Client: The target is a nucleic acid-binding protein from Planctomycetota: MIFVDTWAWIGMADDTDQYHAAVIKQHRKLLKKNRRYVTTDAVLGELIDYLYDATAEPQARAFIRGLLGKANAGTLQLVHISPEYFQRAWQMRQKYHDKPDISFVDFTSMVVMQDLGIVDVFTGDAHFKKVNLGFRLFP

The starting nanobody, numbered sequentially along the chain, is: QVQLAESGGGLVQPGGSLRLSCSASGGIDFKGYVGWYRQAPGKQRELVASINILKGNKTNYADSVKGRFTISRDNVEKRVYLEMNNLKPEDTAVYYCNADILAEDYWGQGTQVTVSS

Here is the predicted structure of the unmutated complex.
Amino acid sequence: MIFVDTWAWIGMADDTDQYHAAVIKQHRKLLKKNRRYVTTDAVLGELIDYLYDATAEPQARAFIRGLLGKANAGTLQLVHISPEYFQRAWQMRQKYHDKPDISFVDFTSMVVMQDLGIVDVFTGDAHFKKVNLGFRLFP
Amino acid sequence: QVQLAESGGGLVQPGGSLRLSCSASGGIDFKGYVGWYRQAPGKQRELVASINILKGNKTNYADSVKGRFTISRDNVEKRVYLEMNNLKPEDTAVYYCNADILAEDYWGQGTQVTVSS
């Protein structure tokens, strides 16, 4: 399994993104290796906000509906941030108080990854390295 | 290989203003984290201000610069700026741009800011 961060979703969804071609190439490589994608509702929230600002509404709507359809079909694992996940992310925020530039959403992603035993993350954002928890980044 | 370039440093009197600029080589646009750090001689490098473009342009500031410094992004020029107003002698340092590009952490070579009478 590989966790998919907002950075990677944007690269897939927005064909004007400078990393679009590279992200699509990596996406196809991961699919060829039968890698199952995992993401969270918190990540989708960031993605929705970005796409509704950066792309035409029908384009944003179609992409989000596609992801939700894949989640319903079980081909994308969509994890909801439970009260327990929220509390654990809050504990991580406090532990890493010296890194205020890491977002709370990133901490919720890290908690989900740890709970599911996932070390691989599809992102170009280096914050997952900065916590030194053994995460492996795929840009 | 990506390189970050800082510009806009210099010598100013207390109360003066400077605007630092950071860009990435190869026409690369910033899409995620960009931070300005500073290091005075004999001190640890410290975060001054940061912006996360992917996170709704969320900004953070060190307490020592709040209300005086402003970090911003220009997506047309593909630059991140640090506007420094009401400069004080304690702001004297080498200022570094830091950015996350394709899961790698990049640093510029630094630009000197000197605030002196």
């Amino acid at each position: 399994m590989i966790f998919v961060d907002t950075w990677a979703w944007i690269g897939m969804a927005d064909d004007t993104d400078q990393y679009h071609a590279a992200v699509i190439k990596q996406h196809r490589k991961l699919l060829k290796k039968n890698r199952r994608y995992v993401t969270t509702d918190a990540v989708l929230g960031e993605l929705i906000d970005y796409l509704y600002d950066a792309t035409a509404e029908p384009q944003a709507r179609a992409f989000i509906r596609g992801l939700l359809g894949k989640a319903n079909a079980g081909t994308l694992q969509l994890v909801h941030i439970s009260p327990e996940y929220f509390q654990r992310a809050w504990q991580m925020r406090q532990k890493y108080h010296d890194k205020p530039d890491i977002s709370f959403v990133d901490f919720t992603s890290m908690v989900v990854m740890q709970d599911l035993g996932i070390v691989d993350v599809f992102t170009g954002d280096a914050h997952f390295k900065k916590v030194n928890l053994g995460f492996r980044l795929f840009p | 290989q990506v390189q970050l370039a800082e510009s806009g440093g210099g010598l100013v009197q207390p109360g003066g203003s400077l605007r630092l600029s950071c860009s990435a080589s190869g026409g690369i646009d910033f899409k995620g984290y960009v931070g300005w750090y500073r290091q005075a001689p004999g001190k640890q490098r410290e975060l001054v201000a940061s912006i996360n473009i992917l996170k709704g342009n969320k900004t953070n500031y060190a307490d020592s610069v709040k209300g005086r410094f402003t970090i911003s992004r220009d997506n047309v020029e593909k630059r991140v700026y640090l506007e420094m107003n009401n400069l004080k002698p304690e702001d004297t340092a080498v200022y570094y741009c830091n950015a996350d590009i394709l899961a790698e952490d990049y640093w510029g070579q630094g630009t000197q800011v000197t605030v002196s009478s």

Consultant: All structures and binding effects here are computed, and none of these binders has been made or tested.

Client: Nanobody Leu102, in CDR3, packs against the target's Trp7, Tyr19 and Pro139. Is L102F predicted to be a stronger or weaker binder than the start?

Consultant: Neither; it is predicted to be about on par. The ring keeps those contacts and reaches the target's Ala22, so there seems to be room but no reward. The start remains the current lead.

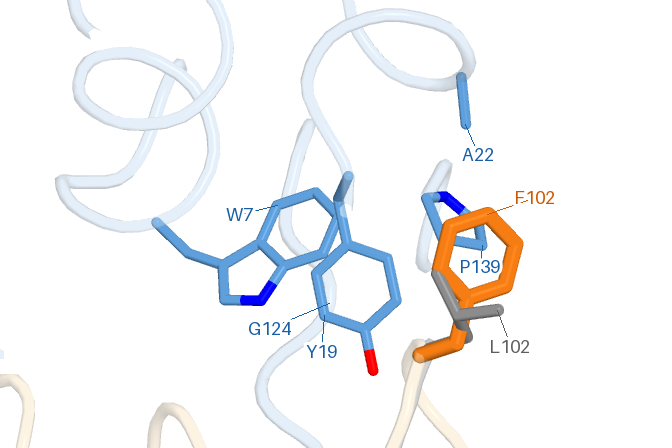
L102F near Trp7, Tyr19, Ala22 and Pro139, with the old side chain gray, the new one orange and target residues blue. Each close-up shows one of several predicted models, with close polar atoms joined by dashes; the text follows the consensus of the predictions, so the two can differ.

Client: Our Phe30, in CDR1, only grazes the target's Gln18. Would F30R be expected to raise or lower binding?

Consultant: Lower it, most likely, and no reliable pose emerges. So little contact hardly explains that; the ring may support the loop itself.

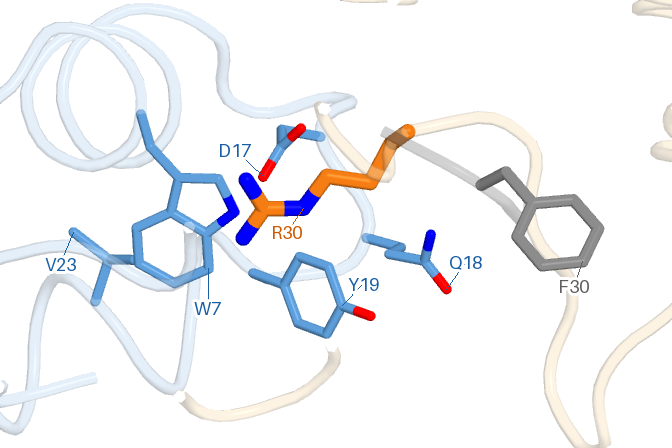
F30R laid onto the earlier design's pose, near target Asp17, Gln18 and Tyr19.

Client: Would L102I, at the leucine against target Trp7, Tyr19 and Pro139, be preferred over the current lead?

Consultant: No, the lead is predicted to bind far better, and the mutant's placement is uncertain. Isoleucine is similarly hydrophobic, but branching next to the backbone probably fits poorly here.

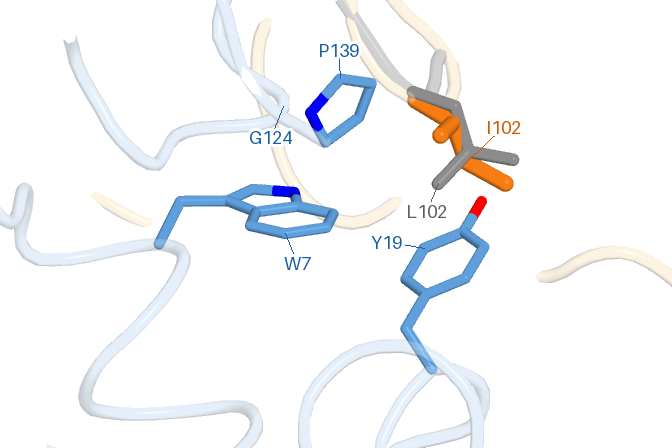
L102I beside target Trp7, Tyr19 and Pro139.

Client: Our Asp100 contacts the target's Ala126 and salt-bridges Lys130, close to the like-charged Asp125. Our Ala103 packs on target Gly124, Leu137 and Pro139, with backbone hydrogen bonds to Gly124 and Lys129. With D100Y+A103L, does predicted binding go down?

Consultant: Yes, predicted binding drops sharply, with no dependable pose. Either larger side chain could push CDR3 off the surface.

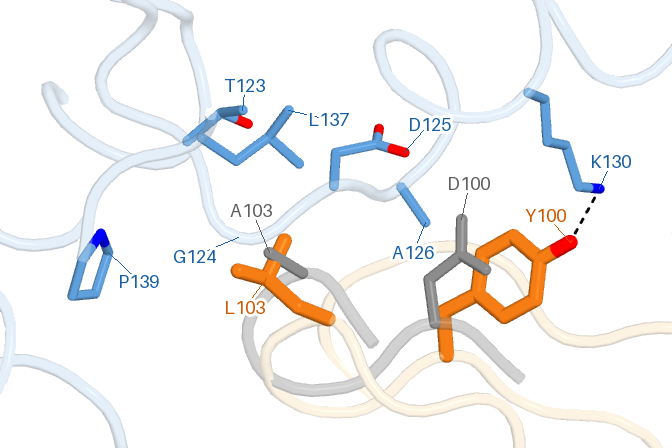
D100Y+A103L near target Gly124, Ala126, Lys130, Leu137 and Pro139.

Client: Our Asp29 makes a backbone hydrogen bond to the target's Gln18. Is D29L modelled as stronger or weaker?

Consultant: Weaker, by prediction, and its pose is unresolved. Leucine could still make a backbone bond, so the contact doesn't explain it. Aspartate may help shape CDR1.

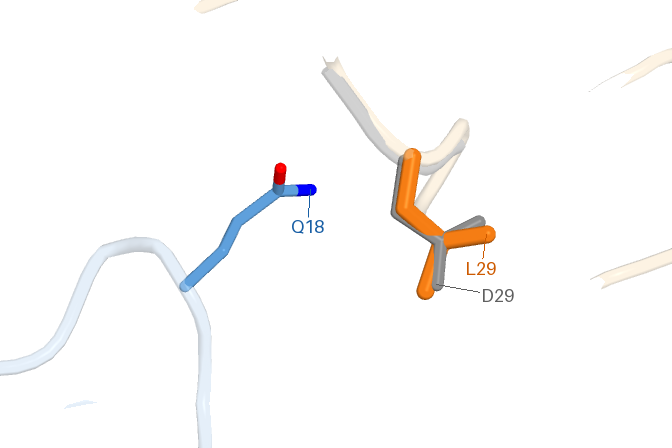
D29L beside target Gln18.

Client: Our Tyr33 rests on target Asp101 and His127, and Leu102 on Trp7, Tyr19 and Pro139. Would Y33F+L102F be expected to raise or lower binding?

Consultant: Neither; it is predicted to stay about the same. Phe33 keeps the target's Asp101 but loses His127, while Phe102 again adds Ala22. As L102F alone is neutral, the tyrosine hydroxyl looks dispensable. Neither change is kept.

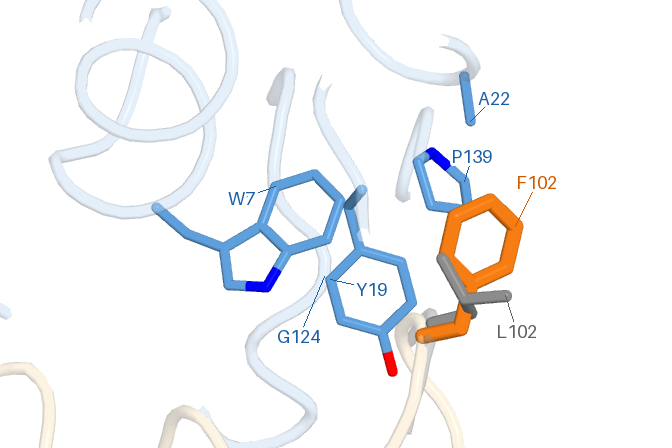
The L102F change of this pair, near target Trp7, Tyr19, Ala22 and Pro139.

Client: Would L102Q, facing that same target patch of Trp7, Tyr19 and Pro139, be preferred?

Consultant: No, the lead is expected to bind better, and the mutant has no clear pose. A polar amide probably suits those rings less than leucine or phenylalanine does.

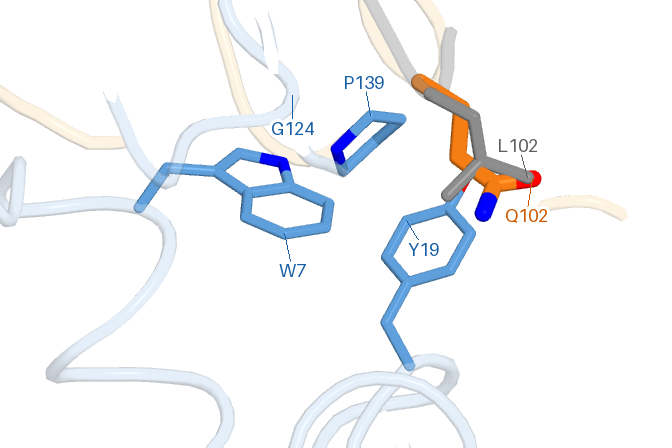
L102Q beside target Trp7, Tyr19 and Pro139.

Client: D29L+Y33I replaces our residues touching target Gln18, Asp101 and His127. Does computed binding go down?

Consultant: Yes, steeply in the prediction, with no trustworthy pose. The fall exceeds that for D29L alone, suggesting that losing the flat ring at 33 adds to the cost.

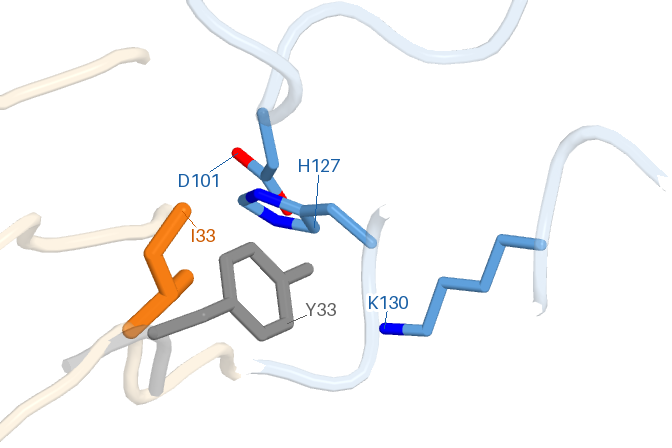
The Y33I change of this pair, near target Asp101 and His127.

Client: Our Lys55, in CDR2, salt-bridges target Glu46 and Asp106 and hydrogen-bonds to Ser103. Our Ile101 brushes target Tyr19 and Gly124. Is K55R+I101Q predicted to be stronger or weaker?

Consultant: Much weaker, as modelled, with no settled pose. Arginine keeps the charge, but its broad tip may not fit that acidic site. Glutamine at 101 could equally be responsible.

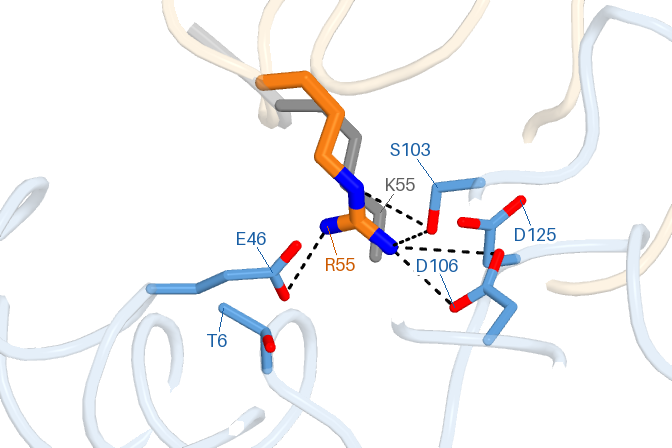
The K55R change of this pair, near target Glu46, Ser103 and Asp106.

Client: Tyr33 lies on target Asp101 and His127, while our Ser50 makes no lasting contact. Is Y33W+S50R predicted to raise or lower binding?

Consultant: Most likely lower it greatly, and no convincing pose is found. Both changes add bulk, so crowding is plausible, though I can't separate their effects.

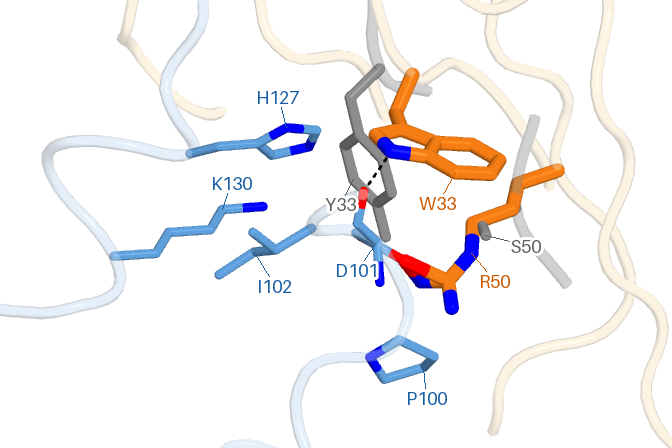
Y33W+S50R near target Pro100, Asp101 and His127.

Client: Our Asp105, in CDR3, has no consistent target contact. Would D105E be preferred?

Consultant: Yes, it is predicted to bind better and becomes the current lead. Glu105 just reaches the target's Lys130. The contact is slight, but the extra carbon plausibly brings the opposite charges closer.

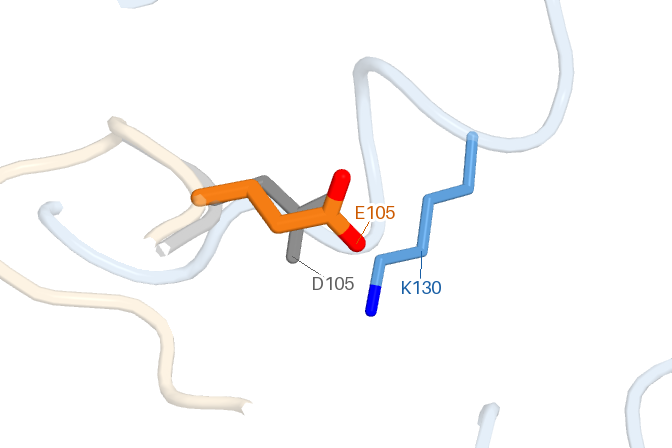
D105E beside target Lys130.

Client: In this lead, Asp100 still sits by target Asp125, packs on Ala126 and pairs with Lys130. If I introduce D100V, does modelled binding go down?

Consultant: Yes, a large drop is predicted, and the pose becomes uncertain. Valine cannot form the salt bridge, and its branched, nonpolar shape may be awkward in this polar spot.

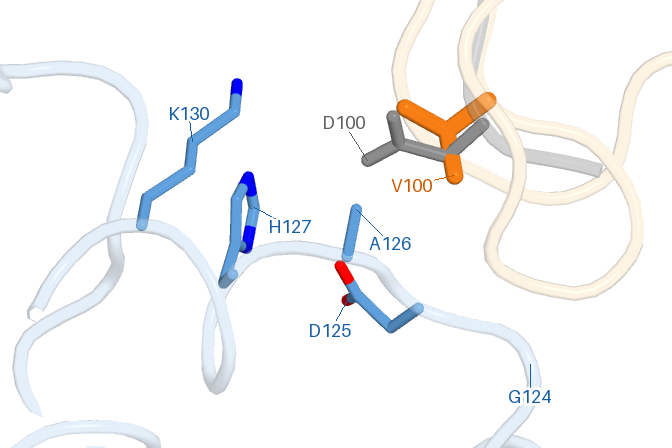
D100V near target Asp125, Ala126 and Lys130.

Client: Is Y33F+D100S expected to be stronger or weaker? It alters our ring on target Asp101 and His127, and that same aspartate beside Asp125, Ala126 and Lys130.

Consultant: Stronger, by prediction, and both changes enter the lead. Phe33 keeps both contacts, Ser100 packs on target Ala126, and our Glu105 now salt-bridges Lys130. Serine may relieve repulsion from target Asp125 while glutamate takes over the charge pairing, but neither change is seen alone.

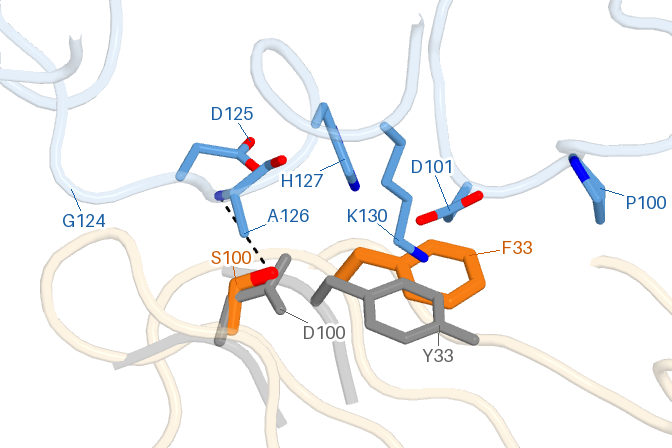
Y33F+D100S near target Asp101, Asp125, Ala126, His127 and Lys130.

Client: Our Ser100 touches target Ala126, and Leu102 touches Trp7, Tyr19 and Pro139. Would S100G+L102F be expected to raise or lower binding?

Consultant: Lower it, most likely. Phe102 adds target Ala22 and a backbone hydrogen bond with Gly124, but Gly100 has no stable contact. Since L102F is neutral in the starting design, I suspect glycine, through lost packing or a looser loop.

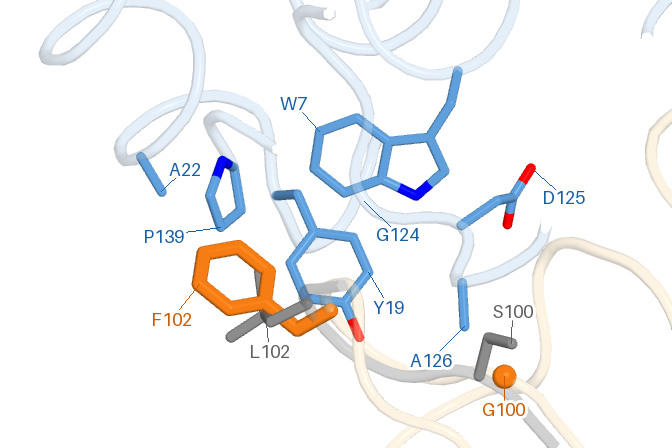
S100G+L102F near target Trp7, Tyr19, Ala22, Gly124 and Ala126.

Client: Our Asn98 lightly touches target Lys130, and Ile101 skims Tyr19 and Gly124. Would N98M+I101R be preferred?

Consultant: No, the lead is predicted to bind far better, and the mutant has no reliable placement. Such faint contacts explain little. Both pairs that replace Ile101 fare badly, so it may brace CDR3, though neither isolates it.

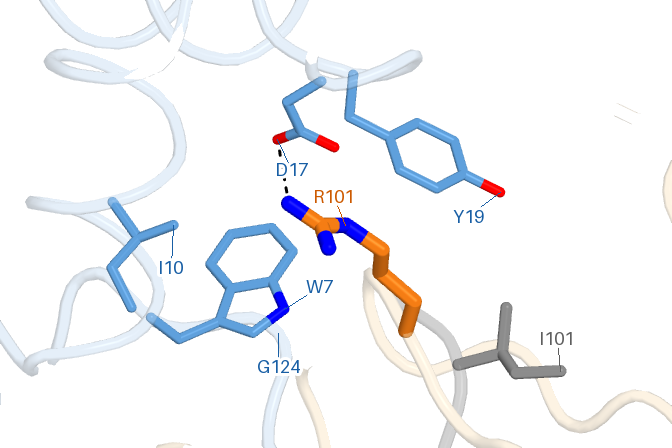
The I101R change of this pair, near target Tyr19 and Gly124.

Client: Our Leu54, in CDR2, packs on target Trp7 and Ile10. With L54M, is binding expected to go down?

Consultant: No, predicted binding rises greatly, making this the current lead. Met54 touches the same two residues, so the contacts alone don't explain the gain. Its flexible, unbranched chain may settle more closely against them.

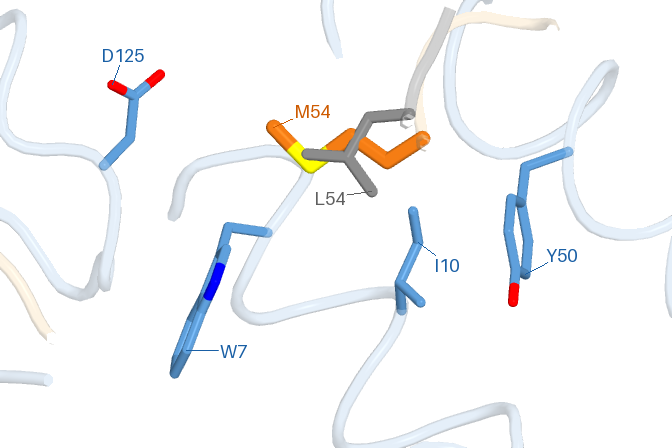
L54M beside target Trp7 and Ile10.

Client: Is A103D predicted to be stronger or weaker? Our Ala103 nestles against target Gly124, Leu137 and Pro139, with backbone bonds to Gly124 and Lys129.

Consultant: Far weaker, as computed. Asp103 keeps those bonds and gains a salt bridge to target Lys129, but loses Leu137 and Pro139. Our Met54 also trades target Ile10 for Asp125, and Ser100 loses Ala126. The new charge pair apparently cannot repay the disturbed packing.

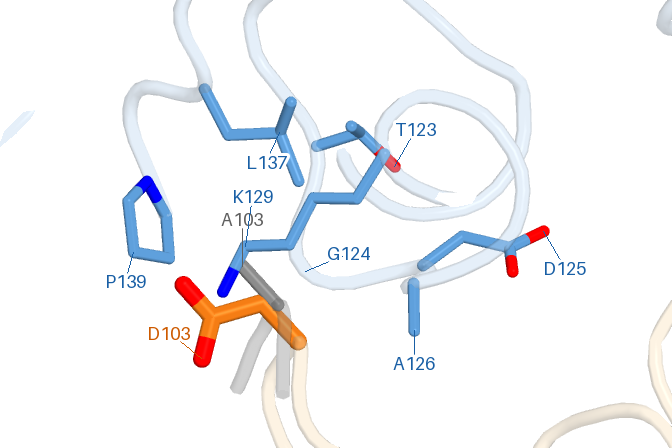
A103D near target Gly124, Lys129, Leu137 and Pro139.

Client: Our Lys31 packs on target Trp7, Ile10, Asp17 and Tyr19, salt-bridges Asp17 and hydrogen-bonds to the Trp7 backbone. Is K31E predicted to raise or lower binding?

Consultant: Lower it severely, most likely, leaving no credible pose. Glutamate would probably repel the target's Asp17, and it cannot donate lysine's hydrogen bond.

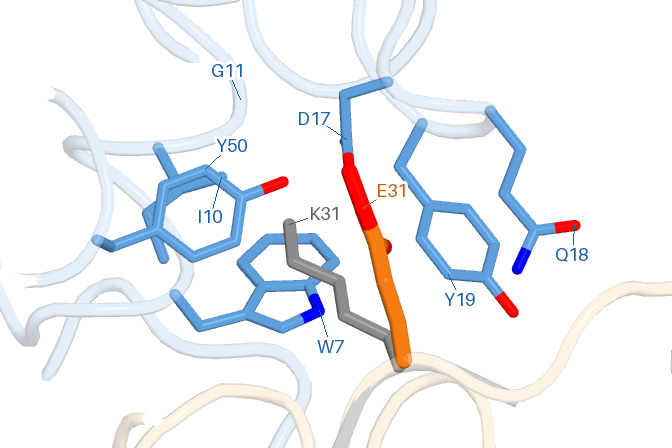
K31E near target Trp7, Ile10, Asp17 and Tyr19.

Client: Which design comes out best overall?

Consultant: The one carrying Y33F+L54M+D100S+D105E, which has a confidently modelled interface and is predicted to bind far better than the start: QVQLAESGGGLVQPGGSLRLSCSASGGIDFKGFVGWYRQAPGKQRELVASINIMKGNKTNYADSVKGRFTISRDNVEKRVYLEMNNLKPEDTAVYYCNASILAEEYWGQGTQVTVSS

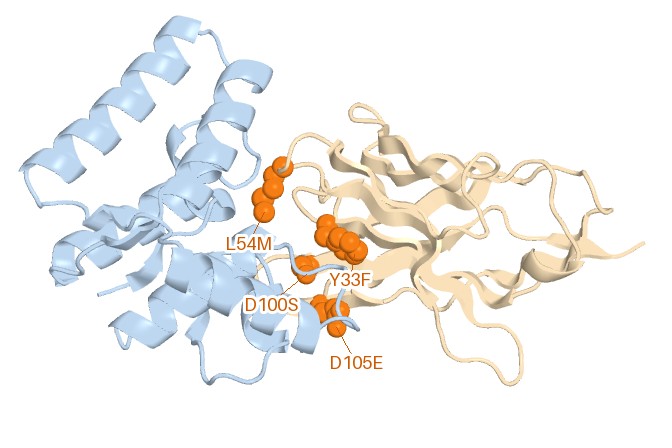
The final complex, target pale blue and nanobody pale orange, with side chains that differ from the start as orange spheres.

Client: What does this target want from a binder?

Consultant: The predictions favor well-fitted hydrophobic side chains around the target's Trp7: methionine at nanobody position 54, and leucine or phenylalanine at 102. They favor an aromatic ring at 33 against target Asp101 and His127, a small polar serine at 100 alongside Phe33 and Glu105, and alanine at 103, where the backbone bonds to the target.

Around these, the favored designs match charges: our Lys31 with target Asp17, Lys55 with Glu46 and Asp106, Glu104 with Lys129, and Glu105 with Lys130.

The predictions argue against acids at 31 or 103, isoleucine or glutamine at 102, and valine or probably glycine at 100. Added bulk at 33, 50, 55, 100 or 103 is suspect, though seen only in pairs. Asp29, Phe30 and perhaps Ile101 are best left alone despite their modest contacts.